Side-chain replacements in a nanobody against NapD

The target is the chaperone NapD from the Terrabacteria group.

Target sequence: MVISSLVVETMPDRTDDVARELALREGVEVHETNGHKIVVTIEADTVDDSHDIASGFIGIEGVTGINLVYANFEDDPTLAEAGTR

Starting nanobody, numbered sequentially along the chain: QVQLVESGGGLVQAGGSLRLSCAASRYTFSNYLMAWFRRAPGKEREFVAAISWSGGSTYYADSVKGRFTISRDHAKNTVSLQMNSLRPEDTAVYYCAIDLLNFPTSRDRYYHYWGQGTRVTVSA

Computed backbone of the complex, before any changes:
Amino acid sequence: MVISSLVVETMPDRTDDVARELALREGVEVHETNGHKIVVTIEADTVDDSHDIASGFIGIEGVTGINLVYANFEDDPTLAEAGTR
Amino acid sequence: QVQLVESGGGLVQAGGSLRLSCAASRYTFSNYLMAWFRRAPGKEREFVAAISWSGGSTYYADSVKGRFTISRDHAKNTVSLQMNSLRPEDTAVYYCAIDLLNFPTSRDRYYHYWGQGTRVTVSA
Repeated sequence: MVISSLVVETMPDRTDDVARELALREGVEVHETNGHKIVVTIEADTVDDSHDIASGFIGIEGVTGINLVYANFEDDPTLAEAGTR
Repeated sequence: QVQLVESGGGLVQAGGSLRLSCAASRYTFSNYLMAWFRRAPGKEREFVAAISWSGGSTYYADSVKGRFTISRDHAKNTVSLQMNSLRPEDTAVYYCAIDLLNFPTSRDRYYHYWGQGTRVTVSA
């Protein structure tokens, strides 16, 4: 089981519609909306499944960005950050 | 719909340096991860380095840490890979890729767009 937290960014006039569409997706929970940003979590069996679910957000009309805030790295070969700059 | 074009490949002697560049067409997403992968003859494509477009966070495969540096240029919409202290085992076709989810991963299946590659040959 993998839990991921993401911020989905939207066009100004699409935020409510996008949030509604996200909430209908299996394994997806909308936690809050702040301006044009929507905080969601994805619960999936694997990181591959979580990535597939999040990739589906790319096609939603009005989505302009998807940013990973937190992910469980235990089930995937995740990269250690080499440093900023 | 994103187009990626790599350049800067070539032949170089072991111990030498080479700088690769990847030009991306403009896209509407506010942030994304740009990465370099490589494929050596007879091998699977492997992760080399990545950079977050807006935040500038960088990630490197262990085999290239301290030798390669990834950077980006917002004005030119390009990402570069400076490769120093090159070894024969660095010989490969190098590919530029984009992950629209800005998800730092070494898995090539997670990247949404790919360039056609530029060849790097490191001679002994």

All structures and binding outcomes here are computed predictions rather than measurements.

The first variant makes the nanobody replacements F103P and R109M in the CDR3 loop. F103 rests against target L68, and R109 forms salt bridges with target D48 and D52. Computed binding goes down, and the starting design remains the running best. No reliable complex emerges, so the loss of an aromatic contact and of two charge pairs is only a possible explanation.

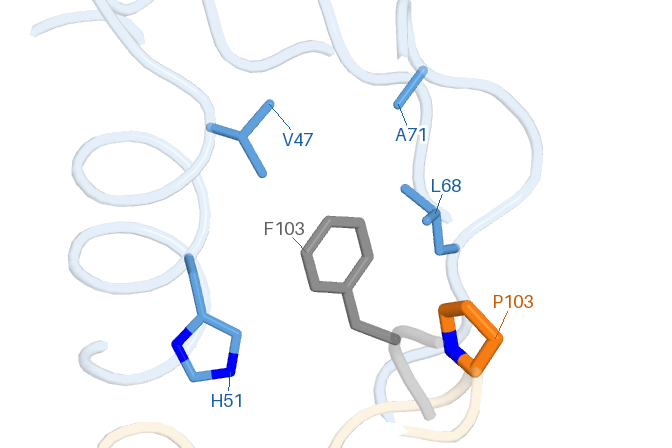
F103P is shown near target V47, H51 and L68, with the old side chain gray, the new one orange and target residues blue. Dashes in these pictures mark polar contacts in a single prediction; the discussion ignores those that don't recur across predictions.

D99H and Y110F are tried next, also in CDR3. D99 grazes target H51, while Y110 lies against the target helix at V47, D48 and H51 and hydrogen-bonds to D48. The variant outperforms the start in silico and becomes the running best. H99 hydrogen-bonds to H51, F110 keeps the packing without the D48 bond, and binder N102 gains a backbone hydrogen bond with target I66. Removing a carboxylate near an acidic helix may help, though neither replacement is tested alone.

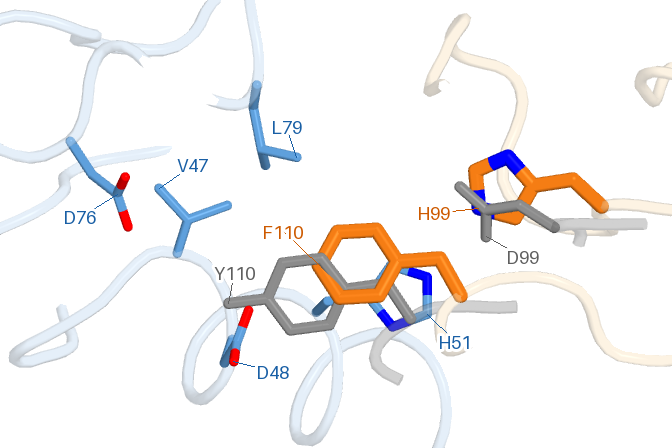
Y110F and D99H are shown with target V47, D48 and H51.

R107G and H112Y alter two CDR3 contacts: R107 pairs with target D48, and H112 hydrogen-bonds to target S55 while touching I58. The pair is predicted to impair binding severely. The nanobody cannot be placed with confidence; the lost charge, a more flexible loop or the larger ring could each contribute.

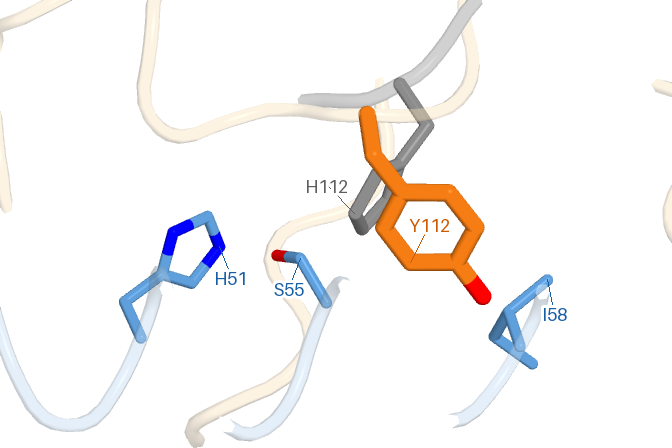
H112Y is shown with target H51, S55 and I58.

R109Y and F110W replace the arginine bridging target D48 and D52 and the ring lying on V47, D48 and H51. Computed binding is about unchanged, and the running best stands. Both new side chains hydrogen-bond to D48, and W110 still covers V47 and H51. The salt bridges of R109 thus appear dispensable, at least in this combination.

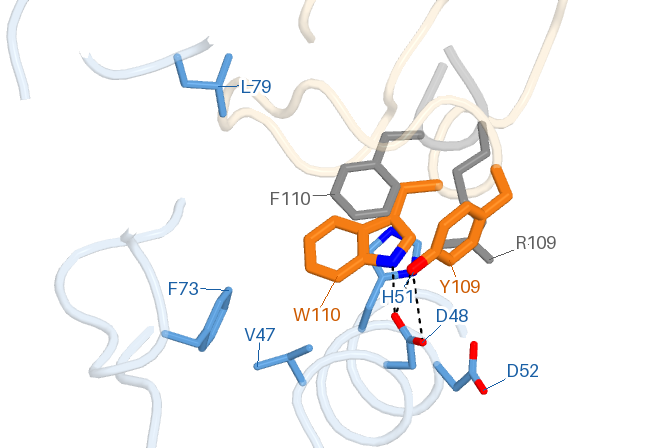
F110W and R109Y are shown with target V47, D48, H51 and D52.

N31Y in the CDR1 loop is combined with L101H in CDR3. N31 brushes target N67, whereas L101 nestles among target H51, A54, S55 and I66. Computed binding drops steeply, and no dependable pose is found. A polar ring probably fits poorly where leucine lies between helix and strand, although the bulk of Y31 may also matter.

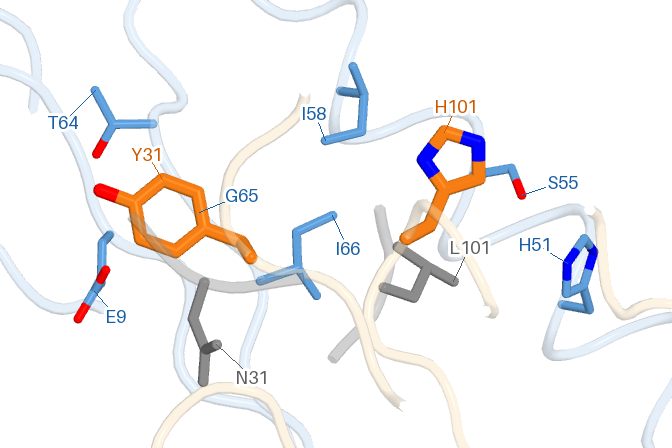
L101H and N31Y are shown with target E9, H51, S55 and I66.

Another variant carries L100T and S106N. Binder L100 leans on target I58, and S106 has no lasting target contact. It underperforms badly in silico. T100 scarcely reaches I58, N106 finds no partner, and the nanobody shifts, separating its F29 from target I66 and its L101 from target H51. A polar, beta-branched residue may be ill suited to the surface of I58.

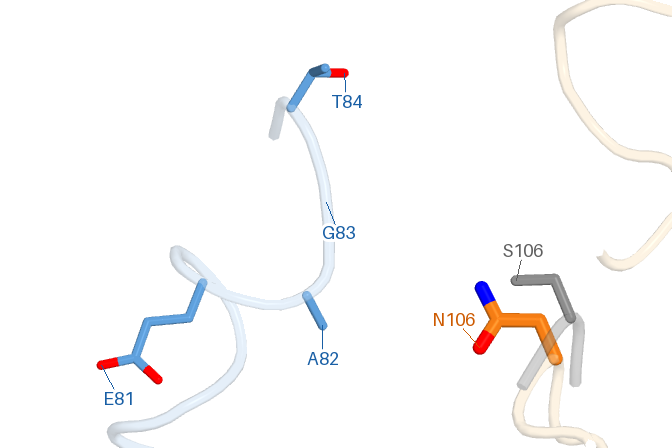
S106N is shown with target E81, A82, G83 and T84.

F29N and H112W come next. F29, in CDR1, spreads across target I58 and the stretch from V63 to I66; binder H112 meets target S55 and I58. A large loss of binding is predicted, with no trustworthy pose. Asparagine probably cannot cover the surface that the phenyl ring does, and tryptophan may not reproduce the bond to S55.

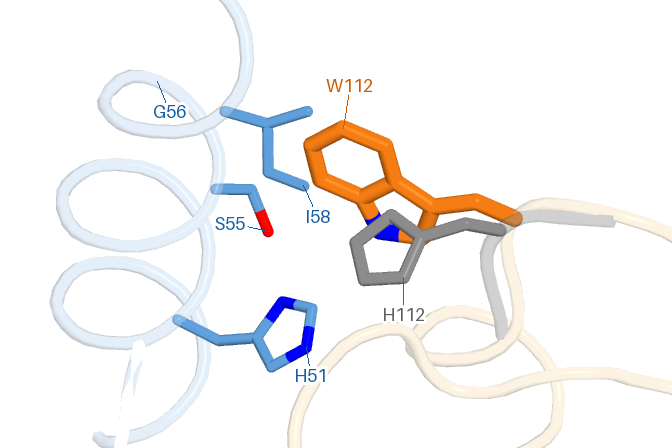
H112W is shown with target H51, S55 and I58, with the variant laid onto the earlier design's pose.

T105V and F110T change a binder threonine that skims target L79 and the ring on target V47, D48 and H51. Computed binding goes far down. In a shifted pose, V105 only grazes target R85, T110 retains just H51, and binder H99 and N102 lose their hydrogen bonds to the target. Threonine seems too small to span this face of the helix.

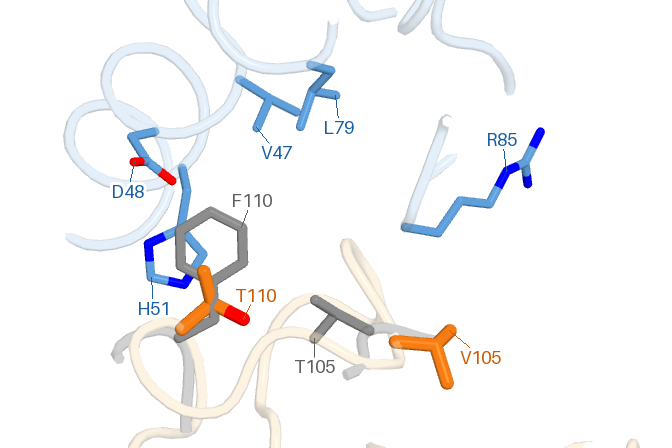
F110T and T105V are shown with target V47, D48, H51, L79 and R85.

F29S and F110Q exchange two binder rings, one on the target patch around I58 and I66, the other on V47, D48 and H51. The variant underperforms in silico. Q110 hydrogen-bonds to D48 but leaves V47, S29 makes no stable contact, and binder S30 loses its bonds to target E9 and T64 as the pose moves. The new hydrogen bond apparently cannot repay the lost packing.

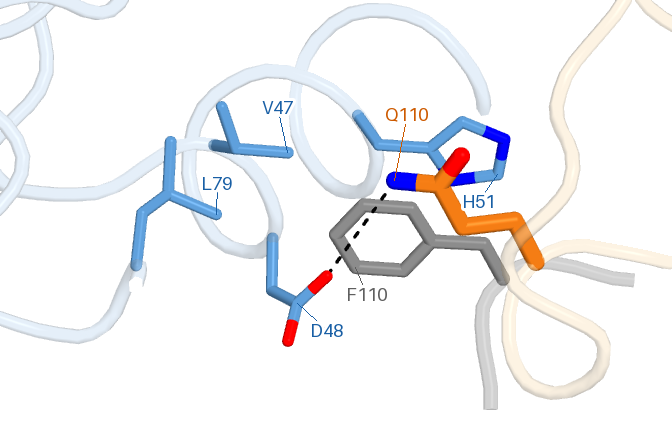
F110Q is shown with target V47, D48 and H51.

N102D is paired with R109E. Binder N102 bonds to the backbone of target I66 and to N67, while R109 pairs with target D48 and D52. These replacements are predicted to impair binding greatly. The pose changes, leaving D102 in marginal contact with the strand and E109 disengaged. Repulsion between glutamate and the two target aspartates is a likely contributor.

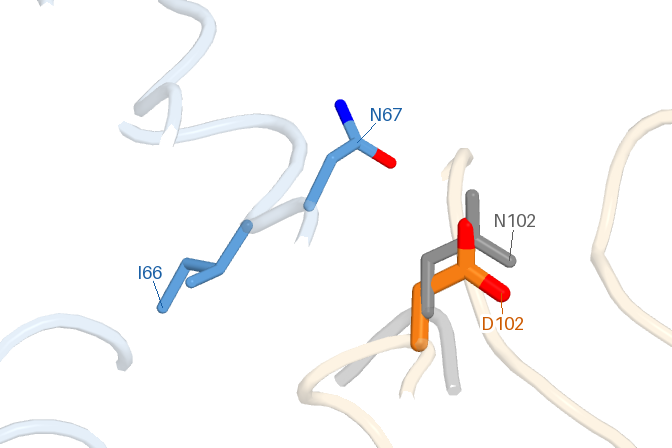
N102D is shown with target I66 and N67.

N102D is then combined with H112T, altering the asparagine on target I66 and N67 and the histidine on target S55 and I58. Computed binding again falls sharply. D102 makes backbone hydrogen bonds with target I66 and L68 but loses N67, and T112 has no steady partner. Extra backbone pairing seems insufficient to replace these side-chain contacts.

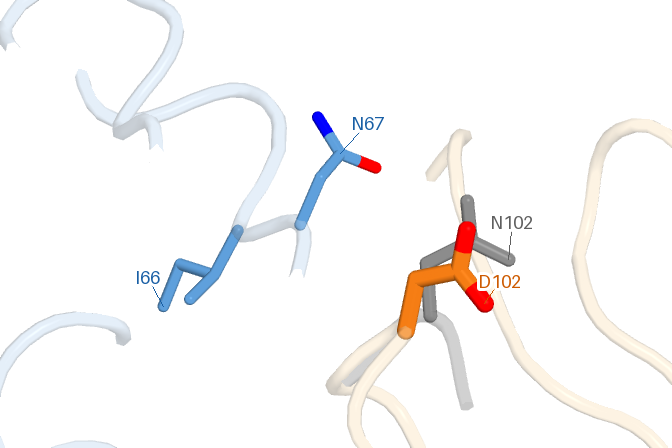
N102D in this variant is shown beside target I66 and N67.

F29M and F110E revisit the rings that cover the target's I58 to I66 patch and its helix at V47, D48 and H51. The variant underperforms by a wide margin in silico and yields no reliable complex. Glutamate would put negative charge beside D48, and flexible methionine may be a poor substitute for a flat ring.

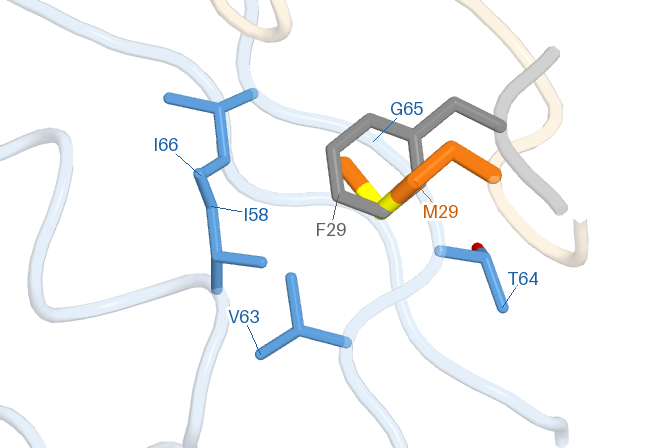
F29M is shown with target I58 and V63 through I66.

L100D and H112M replace two binder residues that touch target I58, the histidine also bonding to S55. Computed binding goes down. Neither new side chain holds a contact, and in the altered pose binder F29 comes away from target I58, T64 and G65. A charge beside nonpolar I58 and the missing S55 bond are both plausible causes.

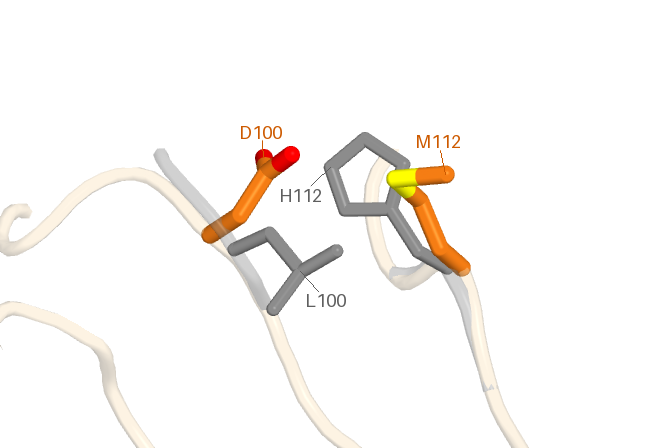
H112M and L100D are shown with the old binder laid onto the new pose and no target residue near enough to draw.

F29I and L101T act on binder residues that share target I66: F29 also covers I58 and V63 to G65, and L101 reaches H51, A54 and S55. Predicted binding suffers heavily. The nanobody moves, I29 keeps only I58 and T64, and T101 keeps only I66. Both branched replacements probably lack the reach to fill the space between helix and strand.

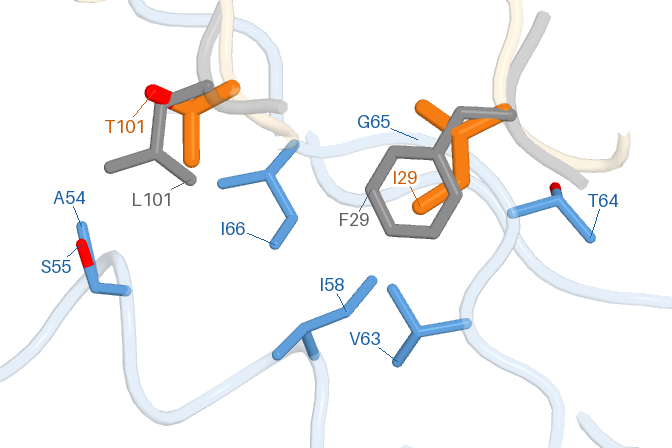
F29I and L101T are shown with target A54, S55, I58, T64 and I66.

L100A and F103Y change the leucine on target I58 and the phenylalanine on target H51 and L68. Computed binding goes up, making this the running best. A100 still touches I58, and Y103 keeps L68 but leaves H51, which also loses its hydrogen bond to binder H99. These contacts do not explain the gain, though they suggest that a methyl group suffices at position 100.

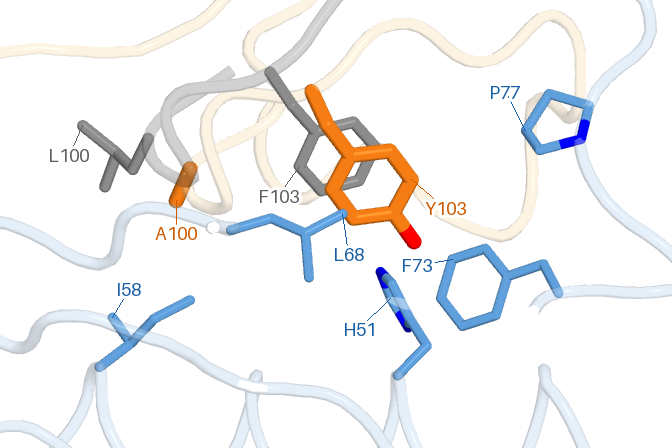
F103Y and L100A are shown with target H51, I58, L68 and F73.

N31T and P104F replace binder residues in faint contact with target N67 and L79, respectively. The pair is predicted to improve binding and is carried forward. As the pose adjusts, T31 hydrogen-bonds to N67 and binder N102 settles against the same residue, while F104 has no persistent contact. A closer fit around N67 may be responsible, but removing proline could also reshape CDR3.

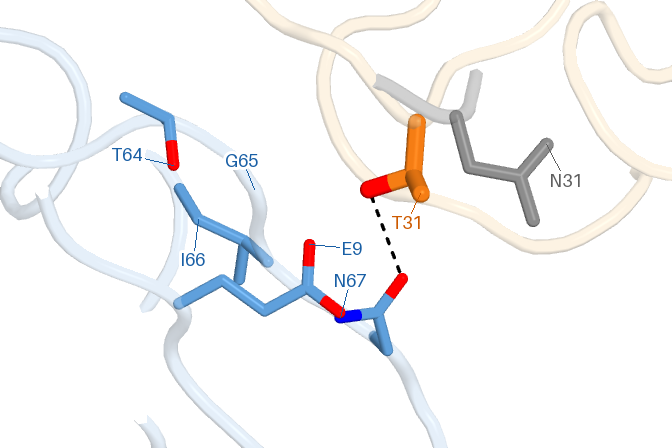
N31T is shown with target E9, T64 and N67.

A100L and Y103F restore two original residues in this new background, where A100 touches target I58 and Y103 lies on target L68 and F73. The variant underperforms the running best in silico. L100 keeps I58, F103 trades F73 for H51, and binder F110 loses its backbone hydrogen bond to H51 in a shifted pose. Alanine and tyrosine together may seat the loop better, though their separate effects are unknown.

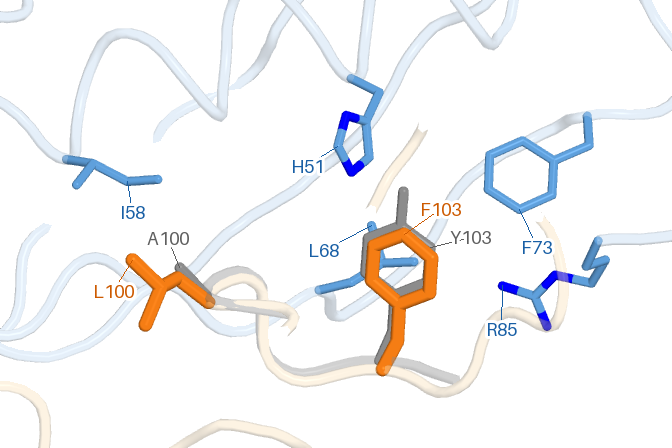
Y103F and A100L are shown with target H51, I58, L68 and F73.

The best design overall carries N31T, D99H, L100A, F103Y, P104F and Y110F. It far outperforms the start in silico, and its interface is predicted with confidence.

Final sequence: QVQLVESGGGLVQAGGSLRLSCAASRYTFSTYLMAWFRRAPGKEREFVAAISWSGGSTYYADSVKGRFTISRDHAKNTVSLQMNSLRPEDTAVYYCAIHALNYFTSRDRFYHYWGQGTRVTVSA

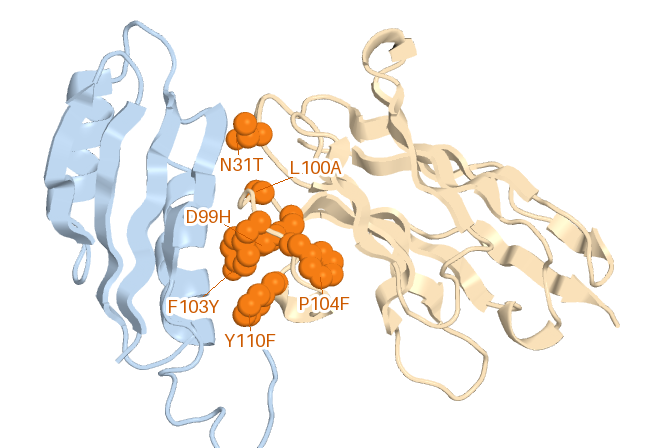
The whole final complex is shown with the target pale blue, the binder pale orange and side chains that differ from the start as orange spheres.

The predictions favor a binder that covers the nonpolar surface between NapD's helix and strand, with phenylalanine at 29 and leucine at 101, accompanied by alanine at 100 on target I58 and tyrosine at 103 on target L68 and F73. They favor an aromatic ring at 110 against target V47 and H51. Around this packing, binder S30, T31 and N102 hydrogen-bond to the target strands, and binder H112 to target S55. Arginines at 107 and 109 complement the acidic patch at target D48 and D52, although tyrosine at 109 is tolerated alongside W110.

Because replacements come in pairs, the preference at any one position is an inference. The predictions disfavor giving up the rings at 29 and 110, placing polar residues at 100 or 101, putting proline at 103, replacing H112, and introducing acidic side chains at 100, 102, 109 or 110.